# Reading a minibinder's interface with KhpA, change by change

A lone phenylalanine is the only aromatic residue in the binding site explored here on KhpA, an RNA-binding protein from the Terrabacteria group. Around it lies a mostly helical surface of leucines, isoleucines and alanines, mixed with charged side chains.

Target sequence: MEELILFIARQLVDHPEAVQVRQTRGPKGLVYRLSVSPKDKGKIIGKDGRIIAAIRDILEAAAARQGREVTLEVV

Starting binder, 76 residues: MEEESEEEREVERKAKEKLEILAEYLSENGSGKSSENFRFLLEVIKQRAKEMNQYKKYMEGLDLIYIVLFGDEEED

Predicted complex (target, then binder):
């Protein structure tokens, strides 16, 4: 999952070298924290939040297939 | 513009097939707009890949999403 988040984020941003993903364990399961350049946050969120919503939908679908819960946070 | 059309066409055809499979899956397993948001995300990625002349990276992205969603790591 980290590789997927990294790939998608790097395709969307102008500063792919600043993209980092960290995995932590939260109360409901795994939490992925996507860090990008502050100048690229808008590109990750997208117009009306459509980009971040799409990324979350993909991650949630993949986690559900494995019987897990996942949360994606943009730092 | 004067690229190898047959190879480009094959890559786009395979990408379109995977996109439709993924969009249908997300439509059934996500919120009411998951398929639309997914298509929007991939269109943005596709346009950026075309600007950089990196269609292979776009196809790799689709393959990665497909593997994550359908979980076919058992063939390893």
């Amino acid at each position: 999952m980290e590789e997927l988040i990294l790939f998608i984020a790097r395709q969307l941003v102008d500063h792919p070298e600043a993209v980092q993903v960290r995995q932590t364990r939260g109360p409901k399961g795994l939490v992925y924290r996507l860090s990008v350049s502050p100048k690229d946050k808008g590109k990750i969120i997208g117009k009306d939040g459509r980009i971040i919503a799409a990324i979350r939908d993909i991650l949630e679908a993949a986690a559900a297939r494995q019987g897990r819960e996942v949360t994606l946070e943009v730092v | 513009m004067e690229e190898e059309s047959e190879e480009e066409r094959e890559v786009e055809r395979k990408a379109k097939e995977k996109l439709e499979i993924l969009a249908e899956y997300l439509s059934e397993n996500g919120s009411g707009k998951s398929s639309e948001n997914f298509r929007f995300l991939l269109e943005v990625i596709k346009q950026r890949a075309k600007e950089m002349n990196q269609y292979k990276k776009y196809m790799e992205g689709l393959d990665l999403i497909y593997i994550v969603l359908f979980g076919d790591e058992e063939e390893d």

Every structure and outcome below comes from a computer model judging predicted interfaces, and none is measured.

The binder has three helices. At the start, its second helix lays Phe38, Phe40, Leu41, Val44 and Ile45 against a patch that includes the target's Leu12, Ile51 and Ile58. Its third helix covers the target's Leu4 and Phe7. Each round changes the binder and compares the result with the running best.

## Round 1: Met52→Ala and Phe70→Ile

Q: Do Met52→Ala and Phe70→Ile improve predicted recognition of the target?

A: Yes, predicted recognition improves, and the pair carries forward. Binder position 52, in the second helix, has no lasting target contact with either side chain. In the third helix, Phe70 only grazes the target's Arg65, whereas Ile70 hydrogen-bonds to it through the backbone. The smaller side chain may let the backbone settle closer, though neither change is tested alone.

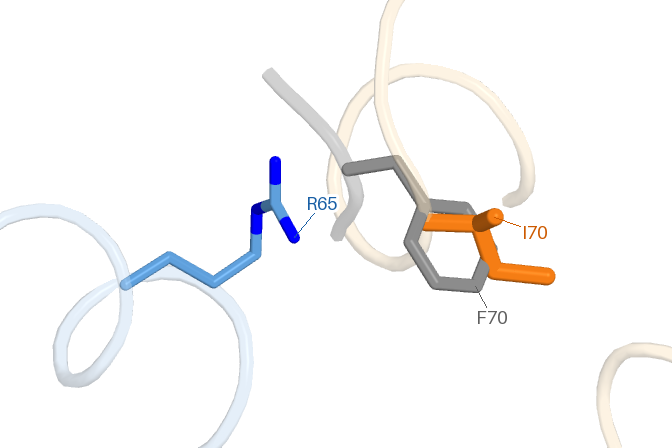
Phe70→Ile beside the target's Arg65, with the old side chain gray, the new one orange and target residues blue. In every panel, a dashed line is a polar contact in that particular model; a bond that most other predictions lack is treated as absent in the text.

## Round 2: Arg48→Leu

Q: Is Arg48→Leu likely to strengthen binding?

A: No, it is predicted to weaken binding greatly, and it is dropped. From the second helix, the binder's Arg48 hydrogen-bonds to the backbone of the target's Gln11, Leu12 and Val13, rests against Leu12 and forms a salt bridge with Asp14. Leucine has neither the charge nor the side-chain donors for this job. The model cannot place the variant reliably, which suggests that the arginine is an anchor.

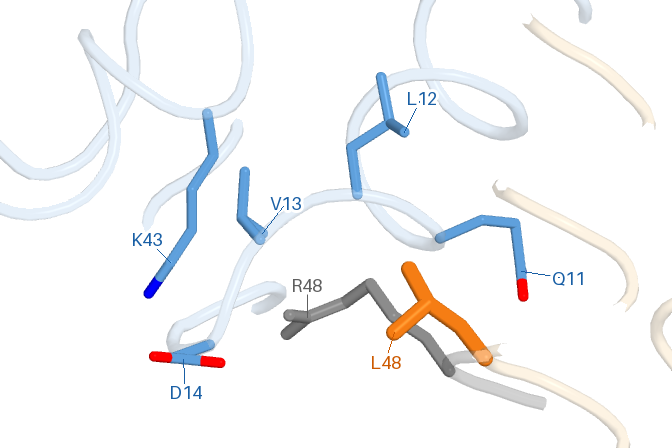
Arg48→Leu with the target's Gln11, Leu12, Val13, Asp14 and Lys43.

## Round 3: Lys57→Asn, Leu64→Met and Val68→Ala

Q: Would a variant with Lys57→Asn, Leu64→Met and Val68→Ala bind less well than the running best?

A: No, it is predicted to bind better, and all three third-helix changes stay. Leu64 lies against the target's Leu4, while the longer, flexible Met64 also reaches Glu3 and Phe7. Ala68 only brushes the target's Leu4, Ala62 and Arg65, where valine made firmer contacts. Asn57 adds a light touch on the target's Gln11 to one on Phe7, and the binder's Ile65 gains the target's Ile8. The helix may sit more snugly, but the credit belongs to the set.

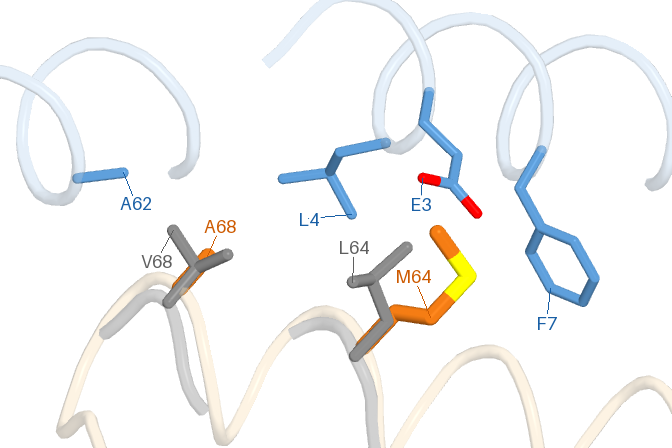
Leu64→Met and Val68→Ala with the target's Glu3, Leu4, Phe7 and Ala62.

## Round 4: Glu75→Asn

Q: Does Glu75→Asn confer better recognition in the model?

A: No, predicted recognition is about the same, so Glu75 stays. This position lies in the binder's tail, where neither residue keeps a target contact. The lost charge apparently has no partner to miss.

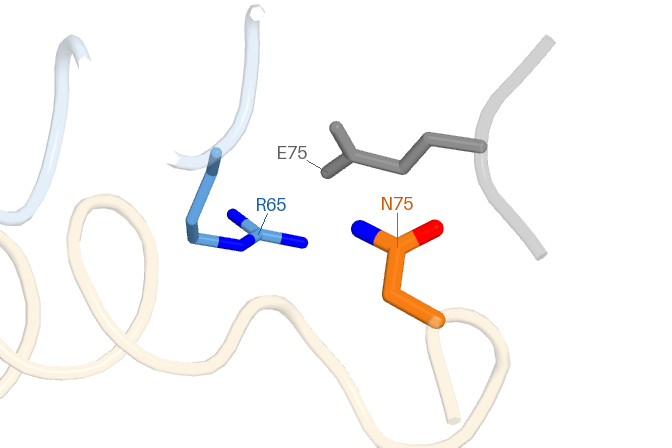
Glu75→Asn with the target's Arg65, the old binder overlaid on the new pose.

## Round 5: Leu26→Lys and Ile70→Val

Q: Are Leu26→Lys and Ile70→Val likely to strengthen binding?

A: No, predicted binding is much weaker, and both are discarded. In the first helix, Leu26 skims the target's Asp57 and Ala61, while lysine skims only Asp57 and forms no salt bridge. Val70 keeps the backbone hydrogen bond to the target's Arg65, but the binder's Leu69 loses its own. These modest shifts do not fully explain so large a drop.

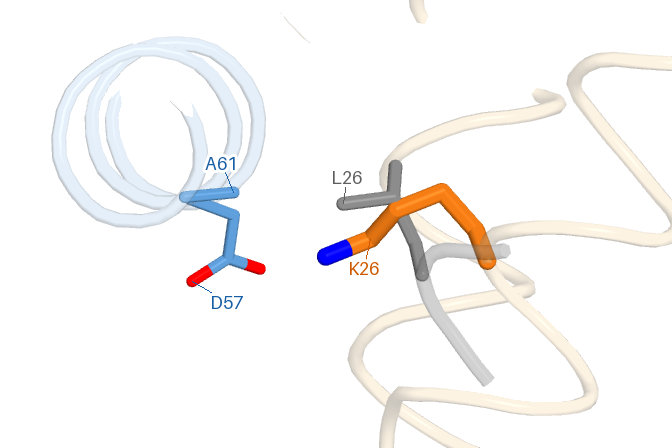
Leu26→Lys near the target's Asp57 and Ala61.

## Round 6: Gly30→Arg and Ser34→Ala

Q: Would the Gly30→Arg, Ser34→Ala variant bind less well than the running best?

A: No, it is expected to bind better and becomes the running best. Gly30, in the first helix, has no steady contact. Arg30 forms salt bridges with the target's Asp57 and Glu60 and lies along its Glu60 and Ala61. In the second helix, Ala34 gives up serine's hydrogen bond to the target's Asp57 but still rests against it. A long, positive side chain suits two neighbouring acids, although the alanine may contribute too.

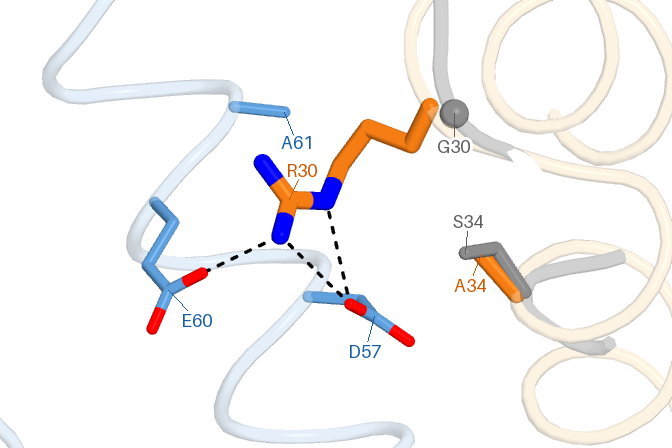
Gly30→Arg and Ser34→Ala with the target's Asp57, Glu60 and Ala61.

## Round 7: Glu36→Tyr and Phe38→Tyr

Q: Do Glu36→Tyr and Phe38→Tyr improve modelled recognition?

A: No, modelled recognition worsens, and neither second-helix change is kept. Glu36 makes a backbone hydrogen bond with the target's Arg50, which Tyr36 hardly reaches, and the binder's Asn37 loses its bond to that arginine too. Tyr38 still meets the target's Ile58, but the binder's Leu69 no longer does. Removing an acid near an arginine, or adding a hydroxyl beside a greasy residue, could each be costly.

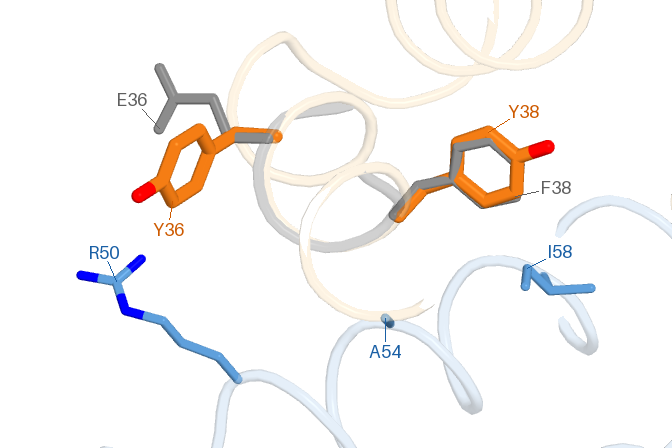
Phe38→Tyr and Glu36→Tyr with the target's Arg50, Ala54 and Ile58.

## Round 8: Arg30→Lys, Ala34→Ile and Ala68→Ile

Q: Are Arg30→Lys, Ala34→Ile and Ala68→Ile likely to strengthen binding?

A: No, the prediction is far weaker binding, and the set is dropped. Lys30 keeps the charge yet loses both salt bridges, only grazing the target's Ala61. Ile34 contacts the target's Asp57 as alanine does, and Ile68 presses on its Leu4 and Ala62. The binder's Ile65 trades the target's Ile8 for Leu4, and contacts with the target's Arg50 and Phe7 thin out. The missing bridges are a plausible cause, but added bulk may share the blame.

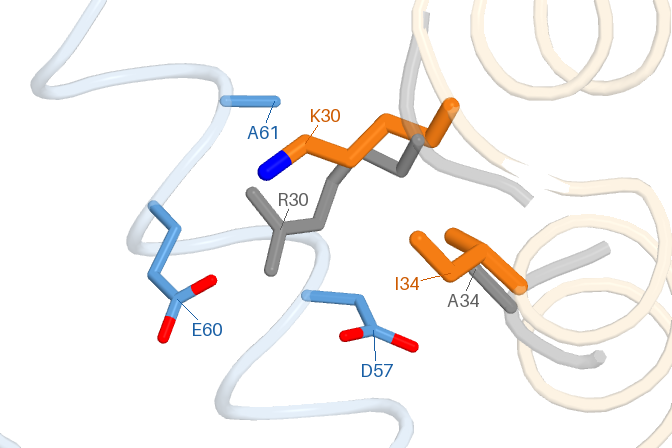
Arg30→Lys and Ala34→Ile with the target's Asp57, Glu60 and Ala61.

## Round 9: Gly71→Leu

Q: Would the Gly71→Leu variant bind less well than the running best?

A: No, it is predicted to bind about as well, and Gly71 remains. In the loop after the third helix, both residues merely brush the target's Arg65, so leucine seems to find nothing to fill. The binder's Leu69 slips off the target's Ile58 at no evident cost.

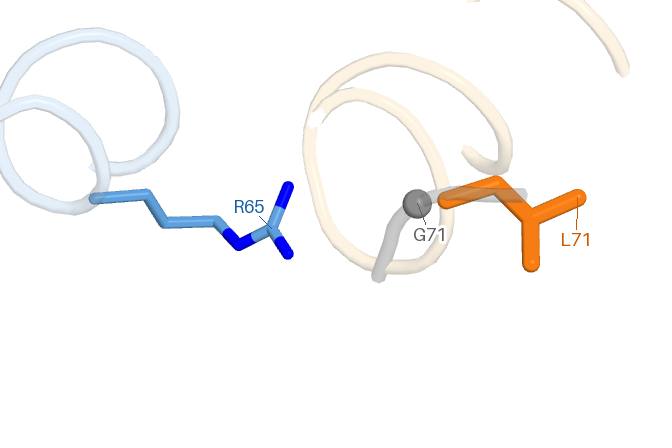
Gly71→Leu beside the target's Arg65.

## Round 10: Gly61→Ala, Ala68→Leu and Leu69→Val

Q: Do Gly61→Ala, Ala68→Leu and Leu69→Val improve predicted recognition?

A: No, predicted recognition is essentially unaffected, and the set is not adopted. Along the third helix, the binder's Ala61 firms up a faint contact with the target's Phe7, and Leu68 settles on the target's Leu4. The shorter Val69 keeps the target's Ala61 but loses Ile58, Ala62 and the bond to Arg65. The binder's Arg30, Leu41 and Ile45 also shed some packing, so gains and losses may cancel.

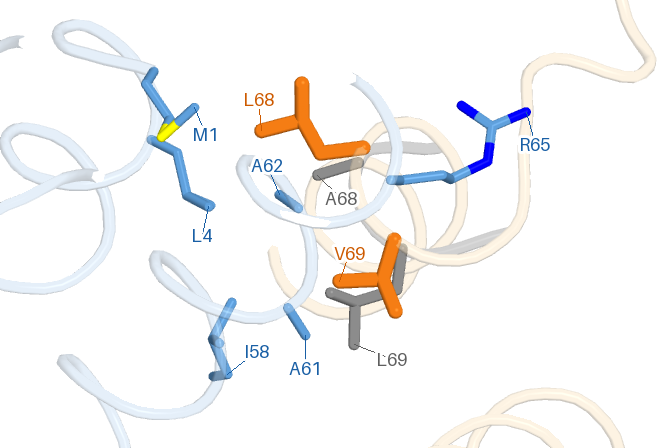
Leu69→Val and Ala68→Leu with the target's Leu4, Ile58, Ala61, Ala62 and Arg65.

## Round 11: Ala34→Lys and Gly71→Gln

Q: Are Ala34→Lys and Gly71→Gln likely to strengthen binding?

A: No, they are predicted to weaken it sharply, and both are rejected. Gln71 grazes the target's Arg65 just as glycine does. Lys34 lies against the target's Asp57 without forming a salt bridge, while the binder's Arg30 loses its bridges to both Asp57 and Glu60. A second long, positive side chain may crowd or repel the arginine.

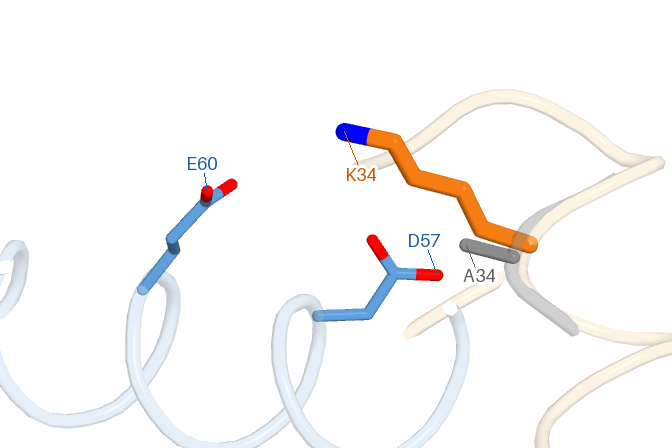
Ala34→Lys with the target's Asp57 and Glu60.

## Round 12: Asn37→Ser

Q: Would the Asn37→Ser variant bind less well than the running best?

A: Yes, far less well in the model, so Asn37 stays. This second-helix asparagine hydrogen-bonds to the target's Arg50 and nestles against Arg50 and Ala54. The shorter serine keeps Ala54 but bonds to the target's Asp57 instead, and the binder's Arg30 loses its bridge to that acid. The damage may come from disturbing the arginine's pairing.

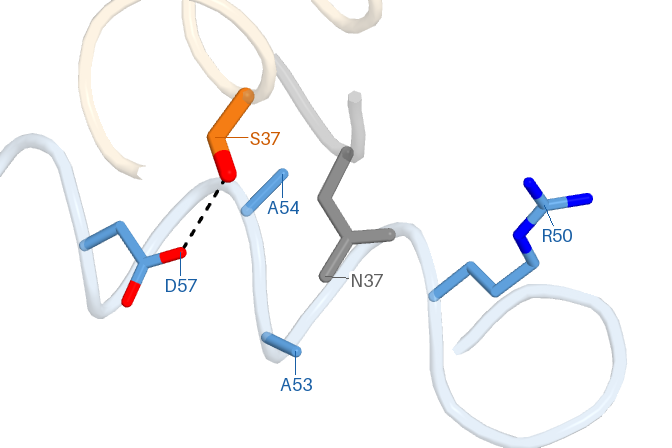
Asn37→Ser with the target's Arg50, Ala53, Ala54 and Asp57.

## Round 13: Gly61→Ala

Q: Does Gly61→Ala alone improve predicted recognition?

A: Yes, predicted recognition improves, and the change carries forward. Glycine hardly reaches the target's Phe7, but alanine's methyl group sits against it, and the binder's Asn57 closes onto the target's Gln11. Alanine probably fills a small gap and may also steady the helix. Its two companions in round 10 apparently masked this benefit.

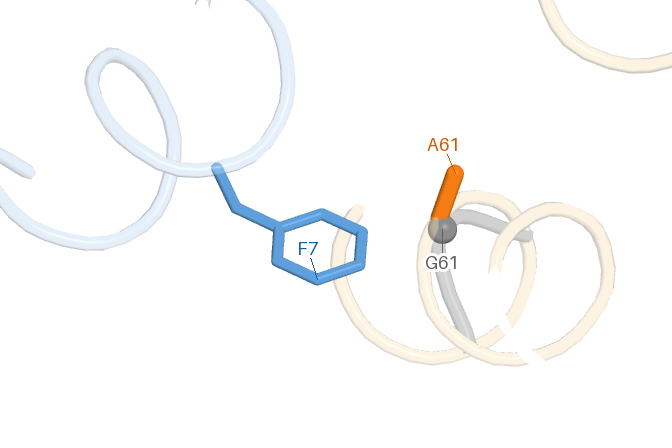
Gly61→Ala beside the target's Phe7.

## Round 14: Gln47→Arg and Glu75→Asn

Q: Are Gln47→Arg and Glu75→Asn likely to strengthen binding?

A: No, they are predicted to be roughly neutral and are left behind. Neither position 47, in the binder's second helix, nor position 75, in its tail, holds a target contact before or after. Shifting charge away from the interface seems to achieve little.

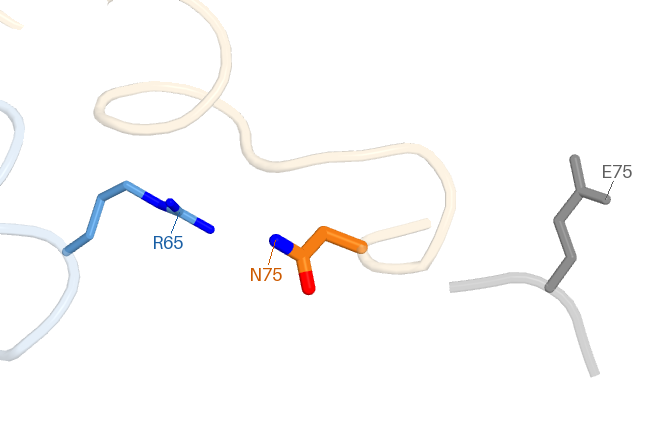
Glu75→Asn with the target's Arg65, the old binder superimposed on the new pose.

## Round 15: Asn37→Arg and Asp72→Gly

Q: Would the Asn37→Arg, Asp72→Gly variant bind less well than the running best?

A: No, it is expected to bind about as well, and the running best stands. Arg37 leaves the target's Arg50, lies across its Ala53 and Ala54, and forms a salt bridge with its Asp57. The binder's Glu36 also loses its bond to Arg50, while Gly72 in the tail gains only a faint touch on the target's Arg65. Unlike serine, arginine at 37 leaves the binder's Arg30 bridges intact, which may explain why it is tolerated.

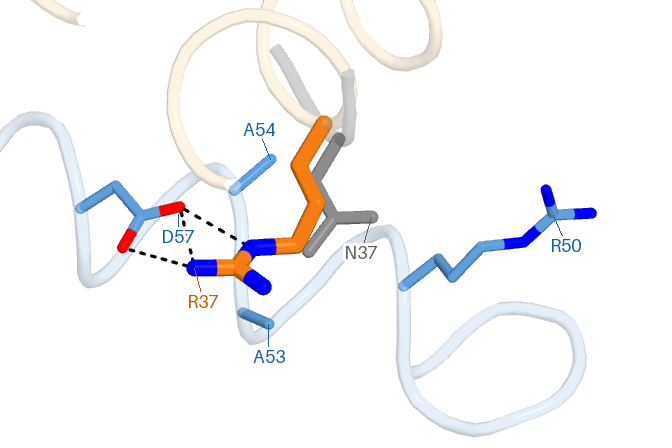
Asn37→Arg with the target's Arg50, Ala53, Ala54 and Asp57.

## Round 16: Arg30→Met

Q: Does Arg30→Met confer better recognition in the model?

A: No, predicted recognition is far worse, so Arg30 stays. Methionine is long but uncharged: it still touches the target's Asp57, yet loses both salt bridges and the packing on the target's Glu60 and Ala61. The binder's Asn57 and Ala68 also lose their holds on the target's Gln11 and Arg65, respectively. This single change isolates the arginine's value and suggests that length cannot replace its charged tip.

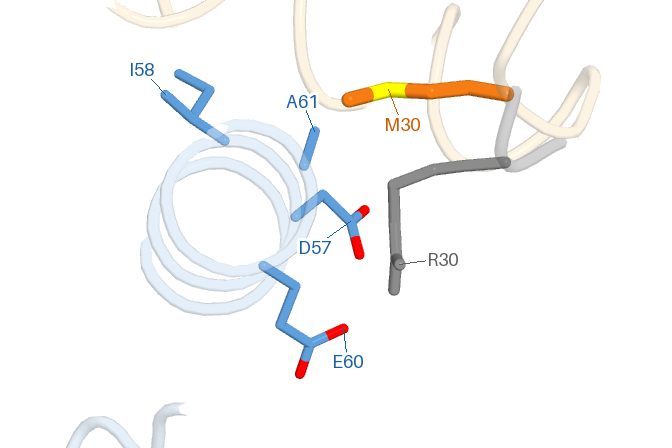
Arg30→Met with the target's Asp57, Ile58, Glu60 and Ala61.

## Round 17: Arg30→Met and Asn37→Arg

Q: Are Arg30→Met and Asn37→Arg together likely to strengthen binding?

A: No, predicted binding is much weaker, and the pair is discarded. Arg37 bridges to the target's Asp57, while Met30 only rests against it. Neither pairs with the target's Glu60, and the hydrogen bonds to its Arg50 disappear. An arginine at 37 apparently cannot stand in for one that reaches both acids.

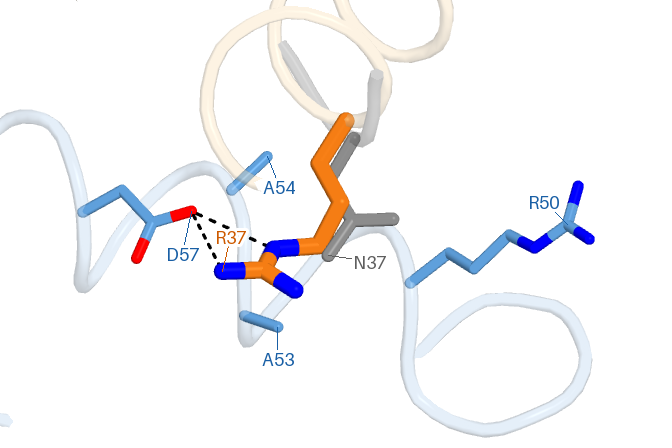
Asn37→Arg among the target's Arg50, Ala53, Ala54 and Asp57.

## Round 18: Asn29→Ala and Asn37→Arg

Q: Would the Asn29→Ala, Asn37→Arg variant bind less well than the running best?

A: No, predicted binding is about equal, and neither change is adopted. Position 29, in the binder's first helix, has no steady target contact either way. Arg37 again exchanges the bonds to the target's Arg50 for a bridge to its Asp57. With the binder's Arg30 present, this looks like an even trade.

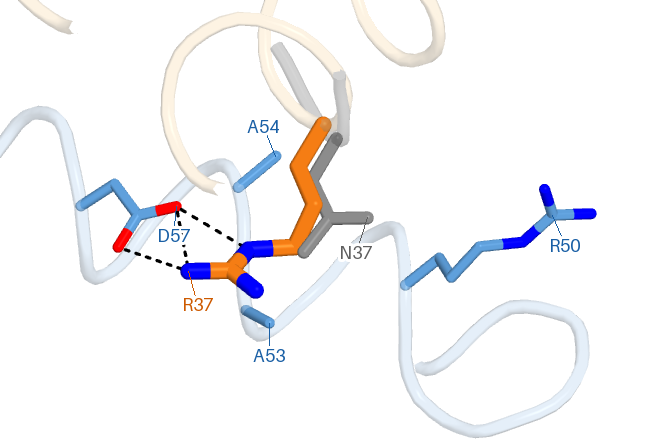
Asn37→Arg beside the target's Arg50, Ala53, Ala54 and Asp57.

## The overall best design

The best design comes from round 13 and carries Gly30→Arg, Ser34→Ala, Met52→Ala, Lys57→Asn, Gly61→Ala, Leu64→Met, Val68→Ala and Phe70→Ile. It is predicted to bind far better than the start, with a confidently modelled interface.

Final sequence: MEEESEEEREVERKAKEKLEILAEYLSENRSGKASENFRFLLEVIKQRAKEANQYKNYMEALDMIYIALIGDEEED

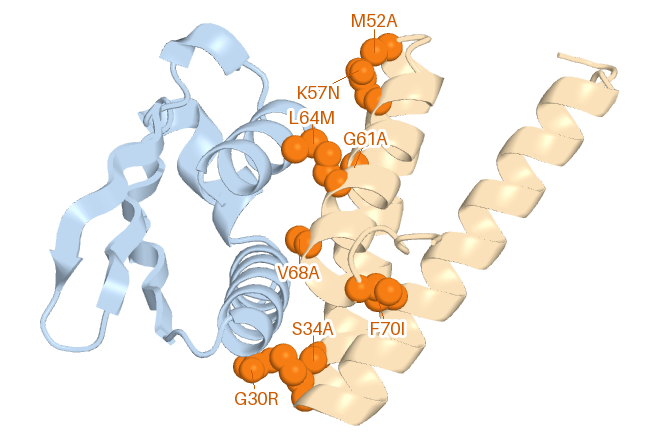
The whole final complex, with the target pale blue, the binder pale orange and side chains that differ from the start as orange spheres.

## What KhpA wants from a binder

The predictions favor two arginines flanking a hydrophobic centre. The binder's Arg48 grips the backbone of the target's Gln11 to Val13 and pairs with Asp14, while its Arg30 spans the target's Asp57 and Glu60. Nearby, the favored designs keep a small alanine at binder position 34 and an asparagine at 37, facing the target's Arg50. Arginine is also tolerated at 37.

In the centre, the binder's Phe38, Phe40, Leu41, Val44, Ile45, Ile65 and Leu69 cover the target's nonpolar surface, though most are never varied here. The target's Phe7 is well served by alanine at binder position 61, with Met64 alongside. Binder positions 68 to 70 meet the target's Arg65 through their backbone.

The predictions argue against replacing either arginine or shortening Asn37 to serine. Bulk at binder position 34, lysine at 26 and tyrosines at 36 and 38 are also suspect, although each appears only alongside other changes. Changes in the binder's tail offer little predicted gain.